# A nanobody against a putative Se/S carrier domain from Mahella

A phenylalanine juts from a helix on the target, offering a flat, oily ring between charged and polar neighbours. The target is a putative Se/S carrier protein-like domain-containing protein from Mahella, possibly just one domain of it, and the binder is a 125-residue nanobody. Every structure and binding effect here is computed, not measured.

Target sequence: MMDRVVVVRSRQQAFALENYLFSRGIKAAIASTPVGLGKGCSLSLWFYAKDTSLVASAIKALGIEIIGIYQKDNLNRWFKVSY

Starting nanobody: QVQLVETGGGLVQTGGSLRLSCKASGRTSSIAQIGWFRQAPGKERDFVAKIFWDYGYSTYADSVKGRFTISRDNASNMVYLLMNNLKPEDTAVYYCAAHDWENPVYLGPNDFPYWGQGTQVTVSS

Co-folded model of the target and the binder:
């Protein structure tokens, strides 16, 4: 299950990140930003937690400034994670 | 709930061009992306290109970048794949596929819920 989300500042950031990850064989999906976050672009990039370091490297390589990476806790609340 | 029909396949010589068309009908208002996939005999379906319906952002497989162009005609619910400088390795059945905003998907060929029936493209040497 994809349980981490990159909250971006624009749809263009989400598209660029998804394209970059796809070219490197990293599974990711663009979907609605979780309702409980209430920040950033309405579209976010969802990915598997195991790929966090690869996703962080992609963000750095693209030079984009994101809102953050978030993960759902066991109470279905989203919290910001370090990357 | 979404029907997709591909047309425009055929026989072409190496270096030639074809334009594939995909007509979407049914519940098209919820479509997020439409893409092209291809399947050579005995192989799995491979991603070719996709376009976000509302935003026009497109993504290409490395093997077709610079040769293929995906586009959308808003008025006709059509998506096109213009294929230039065709090579024998482009020979395959080409499928149009779609997904909606209710079902986020990965970029694998089996991650799209709606598929057309396919159109054959054959590139002779």
């Amino acid at each position: 299950m994809m349980d981490r989300v990159v909250v971006v500042r624009s749809r263009q950031q989400a598209f660029a990140l998804e394209n970059y990850l796809f070219s490197r064989g990293i599974k990711a999906a663009i979907a609605s930003t979780p309702v409980g976050l209430g920040k950033g672009c309405s579209l976010s990039l969802w990915f598997y937690a195991k790929d966090t370091s690869l996703v962080a490297s992609a963000i750095k390589a693209l030079g984009i400034e994101i809102i953050g990476i978030y993960q759902k806790d066991n109470l279905n609340r989203w919290f910001k994670v370090s990357y | 709930q979404v029907q997709l029909v591909e047309t425009g396949g055929g026989l072409v010589q190496t270096g030639g061009s074809l334009r594939l068309s995909c007509k979407a009908s049914g519940r098209t208002s919820s479509i997020a992306q439409i893409g092209w996939f291809r399947q050579a005999p005995g192989k799995e379906r491979d991603f070719v290109a996709k376009i976000f319906w509302d935003y026009g952002y497109s993504t290409y497989a490395d093997s077709v970048k610079g040769r293929f162009t995906i586009s959308r005609d808003n008025a006709s619910n059509m998506v096109y794949l213009l294929m230039n400088n065709l090579k024998p390795e482009d020979t395959a059945v080409y499928y149009c596929a779609a997904h909606d905003w209710e079902n986020p998907v990965y970029l694998g060929p089996n991650d799209f819920p709606y598929w057309g029936q396919g159109t054959q493209v054959t590139v002779s040497s």

That phenylalanine is the target's F15, and the site extends from its helix onto nearby strands and loops. Numbering runs sequentially along each chain, without an antibody numbering scheme. Mutations are always in the binder, and each candidate is compared with the parent sequence, the best design so far.

## W to Y at position 101

Q: Binder W101, in CDR3, rests against target L43. How would you characterise the effect of Y here?

A: Unfavourable: predicted binding suffers. The candidate has no reliable pose. The smaller ring may cover L43 less well in this version of the loop.

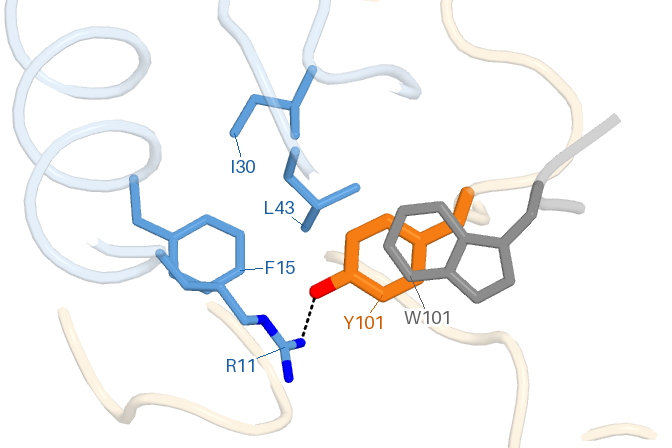
W to Y at position 101 near target R11, F15, I30 and L43, with the old side chain gray, the new one orange and target residues blue. Throughout, dashed lines are the polar contacts of just the one model drawn; the text goes by what most predictions agree on, which may be fewer bonds.

## T to I at position 28, F to L at 52, N to T at 103

Q: Binder F52, in CDR2, lies against target F15 and I30, while T28 (CDR1) and N103 (CDR3) make no lasting contact. What happens when they become L52, I28 and T103?

A: Binding is predicted to deteriorate, and the placement is uncertain. Losing the ring at 52 is a plausible cause, but the three mutations cannot be separated here.

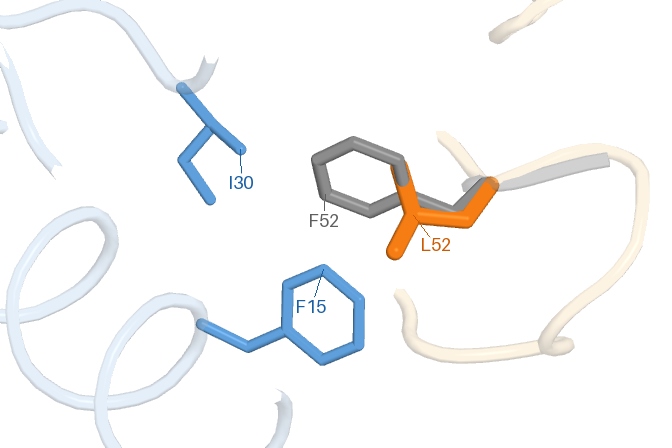
F to L at position 52, overlaid on the parent's pose, with target F15 and I30.

## F to R at position 52, Y to F at 55, Y to R at 106

Q: Binder F52 touches target F15 and I30; Y55 (CDR2) touches R11, F15 and L43; Y106 (CDR3) touches M2, K27 and A29. How do R52, F55 and R106 change predicted affinity?

A: They lower it, leaving no trustworthy pose. Two rings give way to positive charges facing largely nonpolar surface, which may be costly, though no single mutation can be blamed.

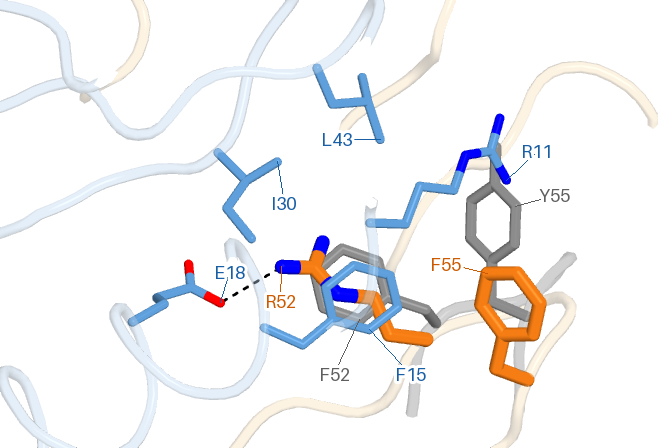
F to R at position 52 and Y to F at 55, with target R11, F15, E18, I30 and L43.

## K to R at position 50

Q: Binder K50, in CDR2, forms a salt bridge with target E18. Does R here reduce predicted binding?

A: No, it holds about level, and the parent stays. Arginine keeps the positive charge, but the pose is too uncertain to say that the bridge survives.

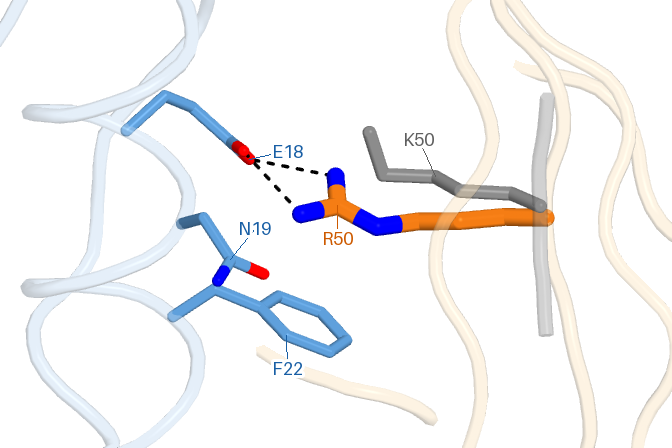
K to R at position 50, with target E18, N19 and F22.

## F to L at position 52

Q: Binder F52 sits against target F15 and I30. In your view, does L alone make the binder stick better?

A: No, predicted binding is worse, with no dependable placement. Leucine is also hydrophobic, so the ring's breadth and flatness probably matter.

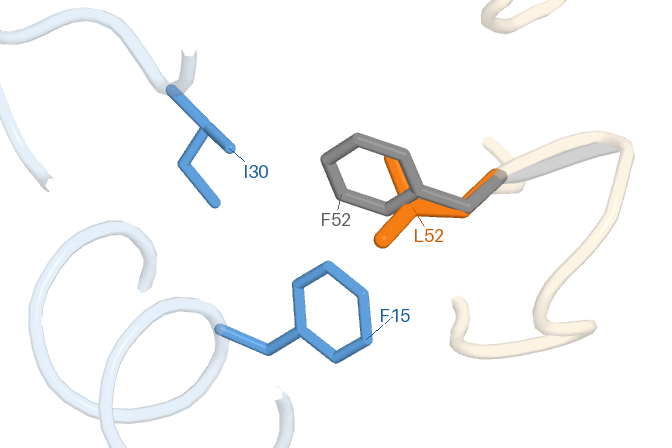
F to L at position 52, overlaid on the parent's pose beside target F15 and I30.

## Y to N at position 55, P to M at 104, L to K at 107

Q: Binder Y55 meets target R11, F15 and L43. In CDR3, P104 meets target A31 and L107 has no steady partner. How would you characterise N55, M104 and K107 together?

A: Unfavourable: modelled binding suffers, and the pose is unresolved. The candidate gives up both a ring and a loop-stiffening proline, and either loss could contribute.

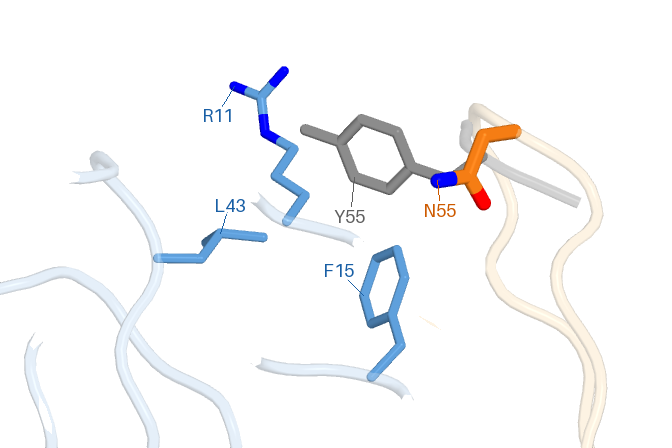
Y to N at position 55, overlaid on the parent's pose, with target R11, F15 and L43.

## Y to R at position 55

Q: Binder Y55 lies against target R11, F15 and L43. What happens when R alone replaces it?

A: Binding is expected to deteriorate, and no convincing pose emerges. Arginine may pack less well than a ring against F15, and R11 could repel it.

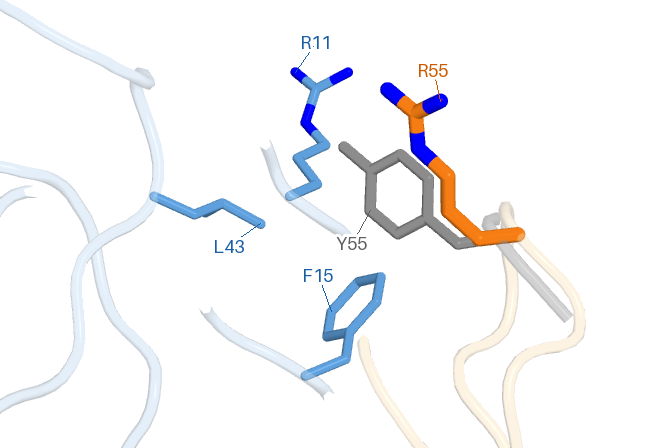
Y to R at position 55, overlaid on the parent's pose, with target R11, F15 and L43.

## Y to E at position 106

Q: Binder Y106 covers target M2, K27 and A29. How does E here change predicted affinity?

A: It lowers it, and the binder cannot be placed with confidence. Glutamate might seem a match for K27, but the ring's broad packing surface is probably worth more than a charge here.

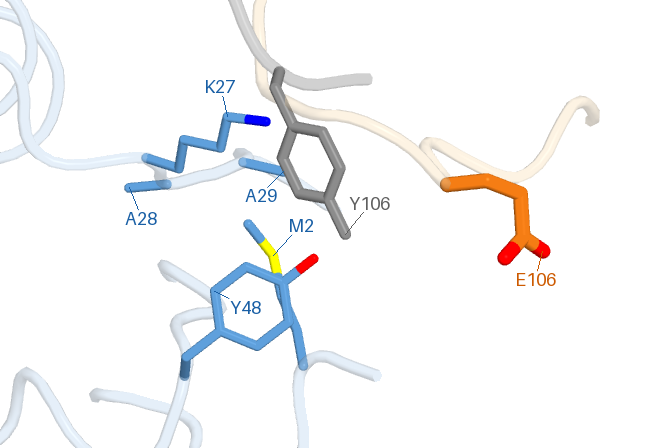
Y to E at position 106, overlaid on the parent's pose, with target M2, K27, A28, A29 and Y48.

## K to R at position 50, Y to W at 57, L to P at 107

Q: Binder K50 pairs with target E18, Y57 (CDR2) leans on target F15 and N19, and L107 has no steady contact. Do R50, W57 and P107 reduce predicted binding?

A: Yes, they do, and the pose is doubtful. Since R50 alone is about neutral, suspicion falls on the bulkier W57, the backbone constraint of P107, or the combination.

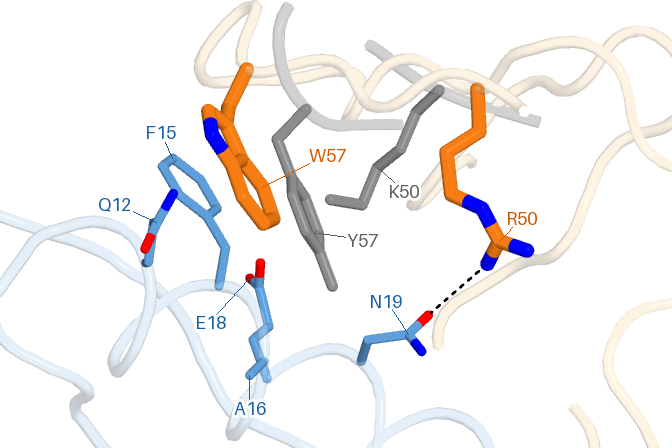
Y to W at position 57 and K to R at 50, with target Q12, F15, A16, E18 and N19.

## P to M at position 104

Q: Binder P104 sits on target A31. Would you expect M alone to make the binder stick better?

A: No, computed binding is worse, without a credible pose. Proline may hold CDR3 in shape and fit the small alanine better than a long, flexible side chain does.

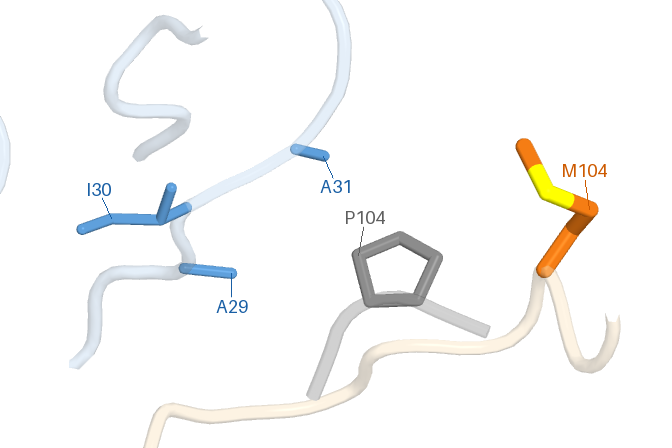
P to M at position 104, overlaid on the parent's pose, with target A29, I30 and A31.

## F to I at position 52, D to E at 54, L to N at 107

Q: Binder F52 contacts target F15 and I30, while D54 (CDR2) and L107 lack stable contacts. How would you characterise I52, E54 and N107 together?

A: Unfavourable: predicted binding suffers, and the placement is unreliable. This fits a need for a ring at 52, although the other mutations may share the cost.

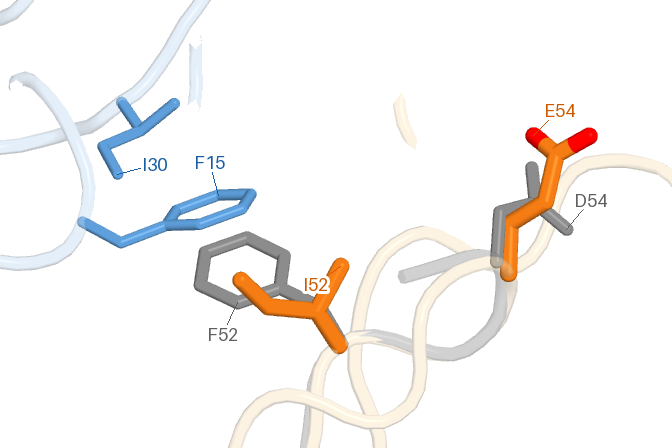
F to I at position 52 and D to E at 54, overlaid on the parent's pose, with target F15 and I30.

## W to Y at position 101, E to S at 102, G to E at 108

Q: Binder W101 touches target L43, while E102 and G108, also in CDR3, touch nothing consistently. What happens with Y101, S102 and E108?

A: Binding is predicted to improve, and this candidate becomes the parent sequence. Y101 nestles against target I30, A31 and L43 and makes two kinds of hydrogen bond with S32, one of them backbone to backbone. E108 forms a salt bridge with target K27, while S102 has no steady partner. Binder T59 also gains target F22, and P104 gains target M2.

Recall that Y101 alone fares worse. Its partners may let the loop settle against the target strand, but the credit belongs to the set.

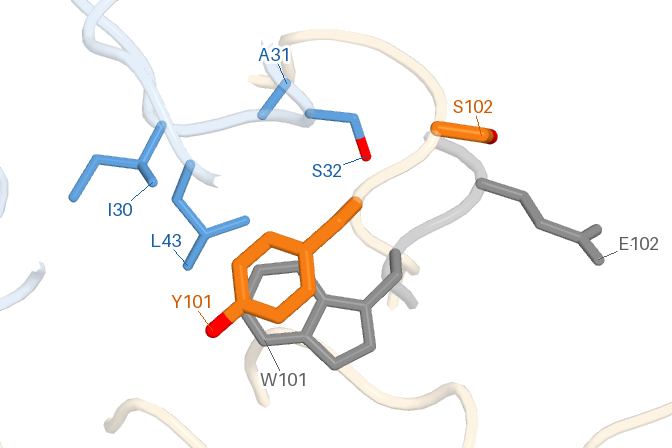
W to Y at position 101 and E to S at 102, with target I30, A31, S32 and L43.

## T to H at position 59

Q: In the new parent, binder T59 in CDR2 touches target F22. How does H here change predicted affinity?

A: It raises it greatly, and the mutation is carried forward. H59 hydrogen-bonds to target E18 and packs against E18, N19 and F22. A ring that is both flat and polar seems to suit this mixed helix face. The gain comes despite three lost contacts: binder K50 with target E18, framework F47 with target F22, and binder P104 with target M2.

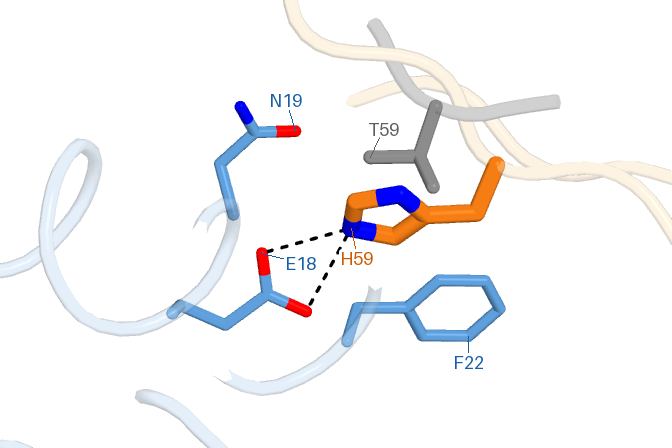
T to H at position 59, with target E18, N19 and F22.

## V to G at position 105

Q: Binder V105, in CDR3, only grazes target A29. Does G here reduce predicted binding?

A: Yes, it does. G105 still brushes A29, but binder L107 loses the contact it has in the parent with target F22. Binder K50 regains target E18 and Y55 reaches target Q12, evidently without compensating. Glycine may loosen the loop that positions L107.

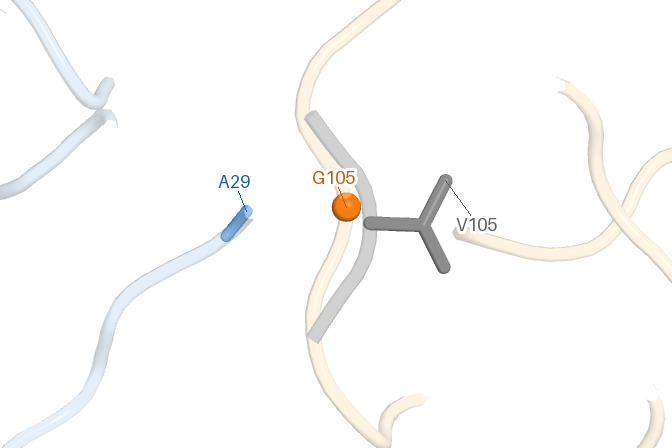
V to G at position 105, with target A29.

## N to T at position 103, V to G at 105, L to N at 107

Q: Binder N103 and V105 skim target A31 and A29 respectively, and L107 rests on target F22. Do you think T103, G105 and N107 make the binder stick better?

A: No, modelled binding is worse. The two light contacts persist, but N107 hardly reaches F22. Binder H59 loses its packing against target E18 and N19, while Y101 gains target F15. A polar side chain may suit F22 poorly, but G105 is already unfavourable alone, so the share owed to N107 is unclear.

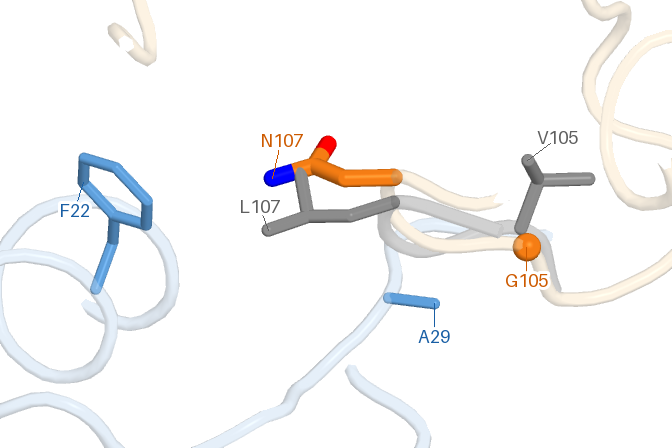
L to N at position 107 and V to G at 105, with target F22 and A29.

## F to L at position 52 in the H59 parent

Q: Binder F52 now spans target F15, E18 and I30. How would you characterise L in this setting?

A: Strongly unfavourable: predicted binding suffers greatly. L52 keeps only F15, and the return of the salt bridge from binder K50 to target E18 does not rescue it. Leucine appears too small to reach from helix to strand.

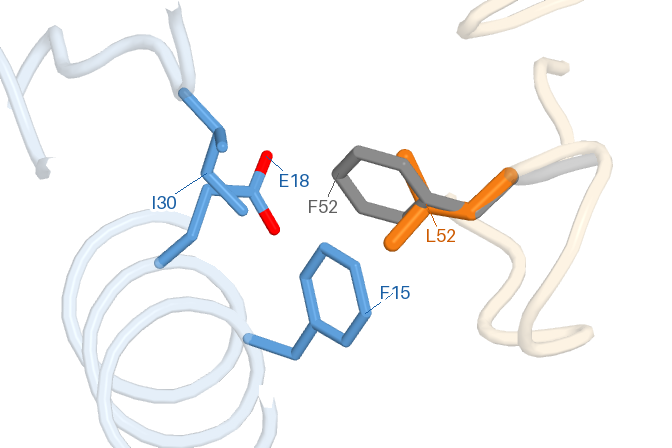
F to L at position 52, with target F15, E18 and I30.

## F to Y at position 52

Q: Binder F52 again starts against target F15, E18 and I30. What happens with Y?

A: Binding is predicted to stay about level, so the parent is retained. Y52 keeps all three contacts and adds a hydrogen bond to E18. The ring seems to do the work, and the new bond may only repay the cost of taking the hydroxyl out of water.

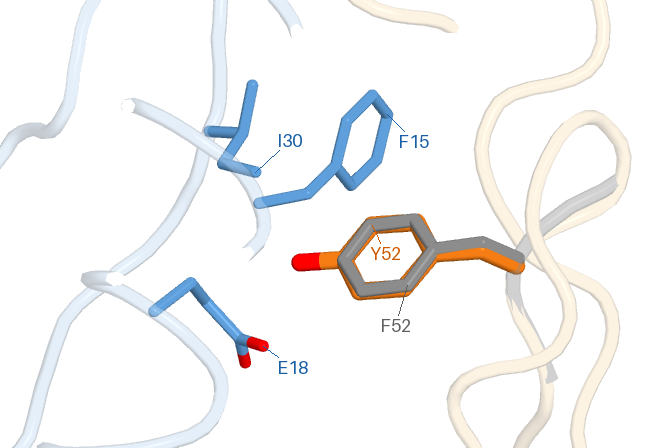
F to Y at position 52, with target F15, E18 and I30.

## The resulting design

The best design carries W to Y at position 101, E to S at 102, G to E at 108 and T to H at 59. It is predicted to bind far better than the start, and its modelled interface is moderately confident.

Final nanobody: QVQLVETGGGLVQTGGSLRLSCKASGRTSSIAQIGWFRQAPGKERDFVAKIFWDYGYSHYADSVKGRFTISRDNASNMVYLLMNNLKPEDTAVYYCAAHDYSNPVYLEPNDFPYWGQGTQVTVSS

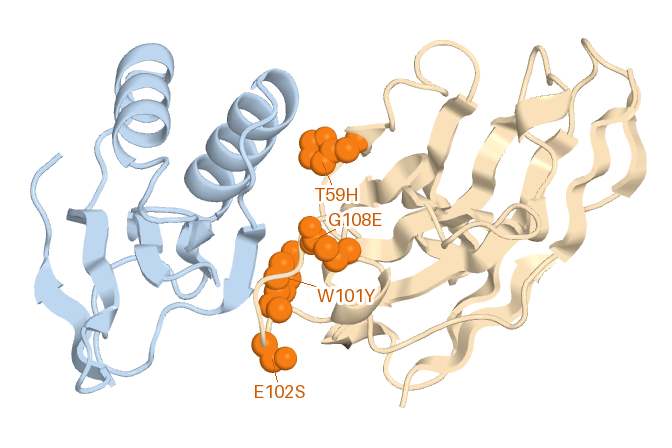
The whole final complex, with the target pale blue, the binder pale orange and side chains that differ from the start as orange spheres.

## What this target wants from a binder

The predictions favor aromatic rings around target F15, supplied by binder F52, Y55 and Y57. Position 52, which also reaches target E18 and I30, accepts F or Y. Nearby, binder D54 forms a salt bridge with target R11. Further along the helix, H at binder position 59 gives the clearest single gain, combining packing with a hydrogen bond to target E18.

On the target's strands, the predictions favor binder Y101 against I30, A31, S32 and L43, introduced together with S102 and E108. The bridge from E108 to target K27 is not among the final contacts, so it should not be assumed essential. Binder P104 fits against target A31 and W46, Y106 covers target F22 and K27, and the nonpolar L107 also rests on F22.

The predictions argue against aliphatic replacements at binder position 52, trading the rings at 55 or 106 for charges, and introducing M at 104 or G at 105, which may loosen CDR3. Overall, they favor broad packing and a well-shaped loop over extra polar contacts alone.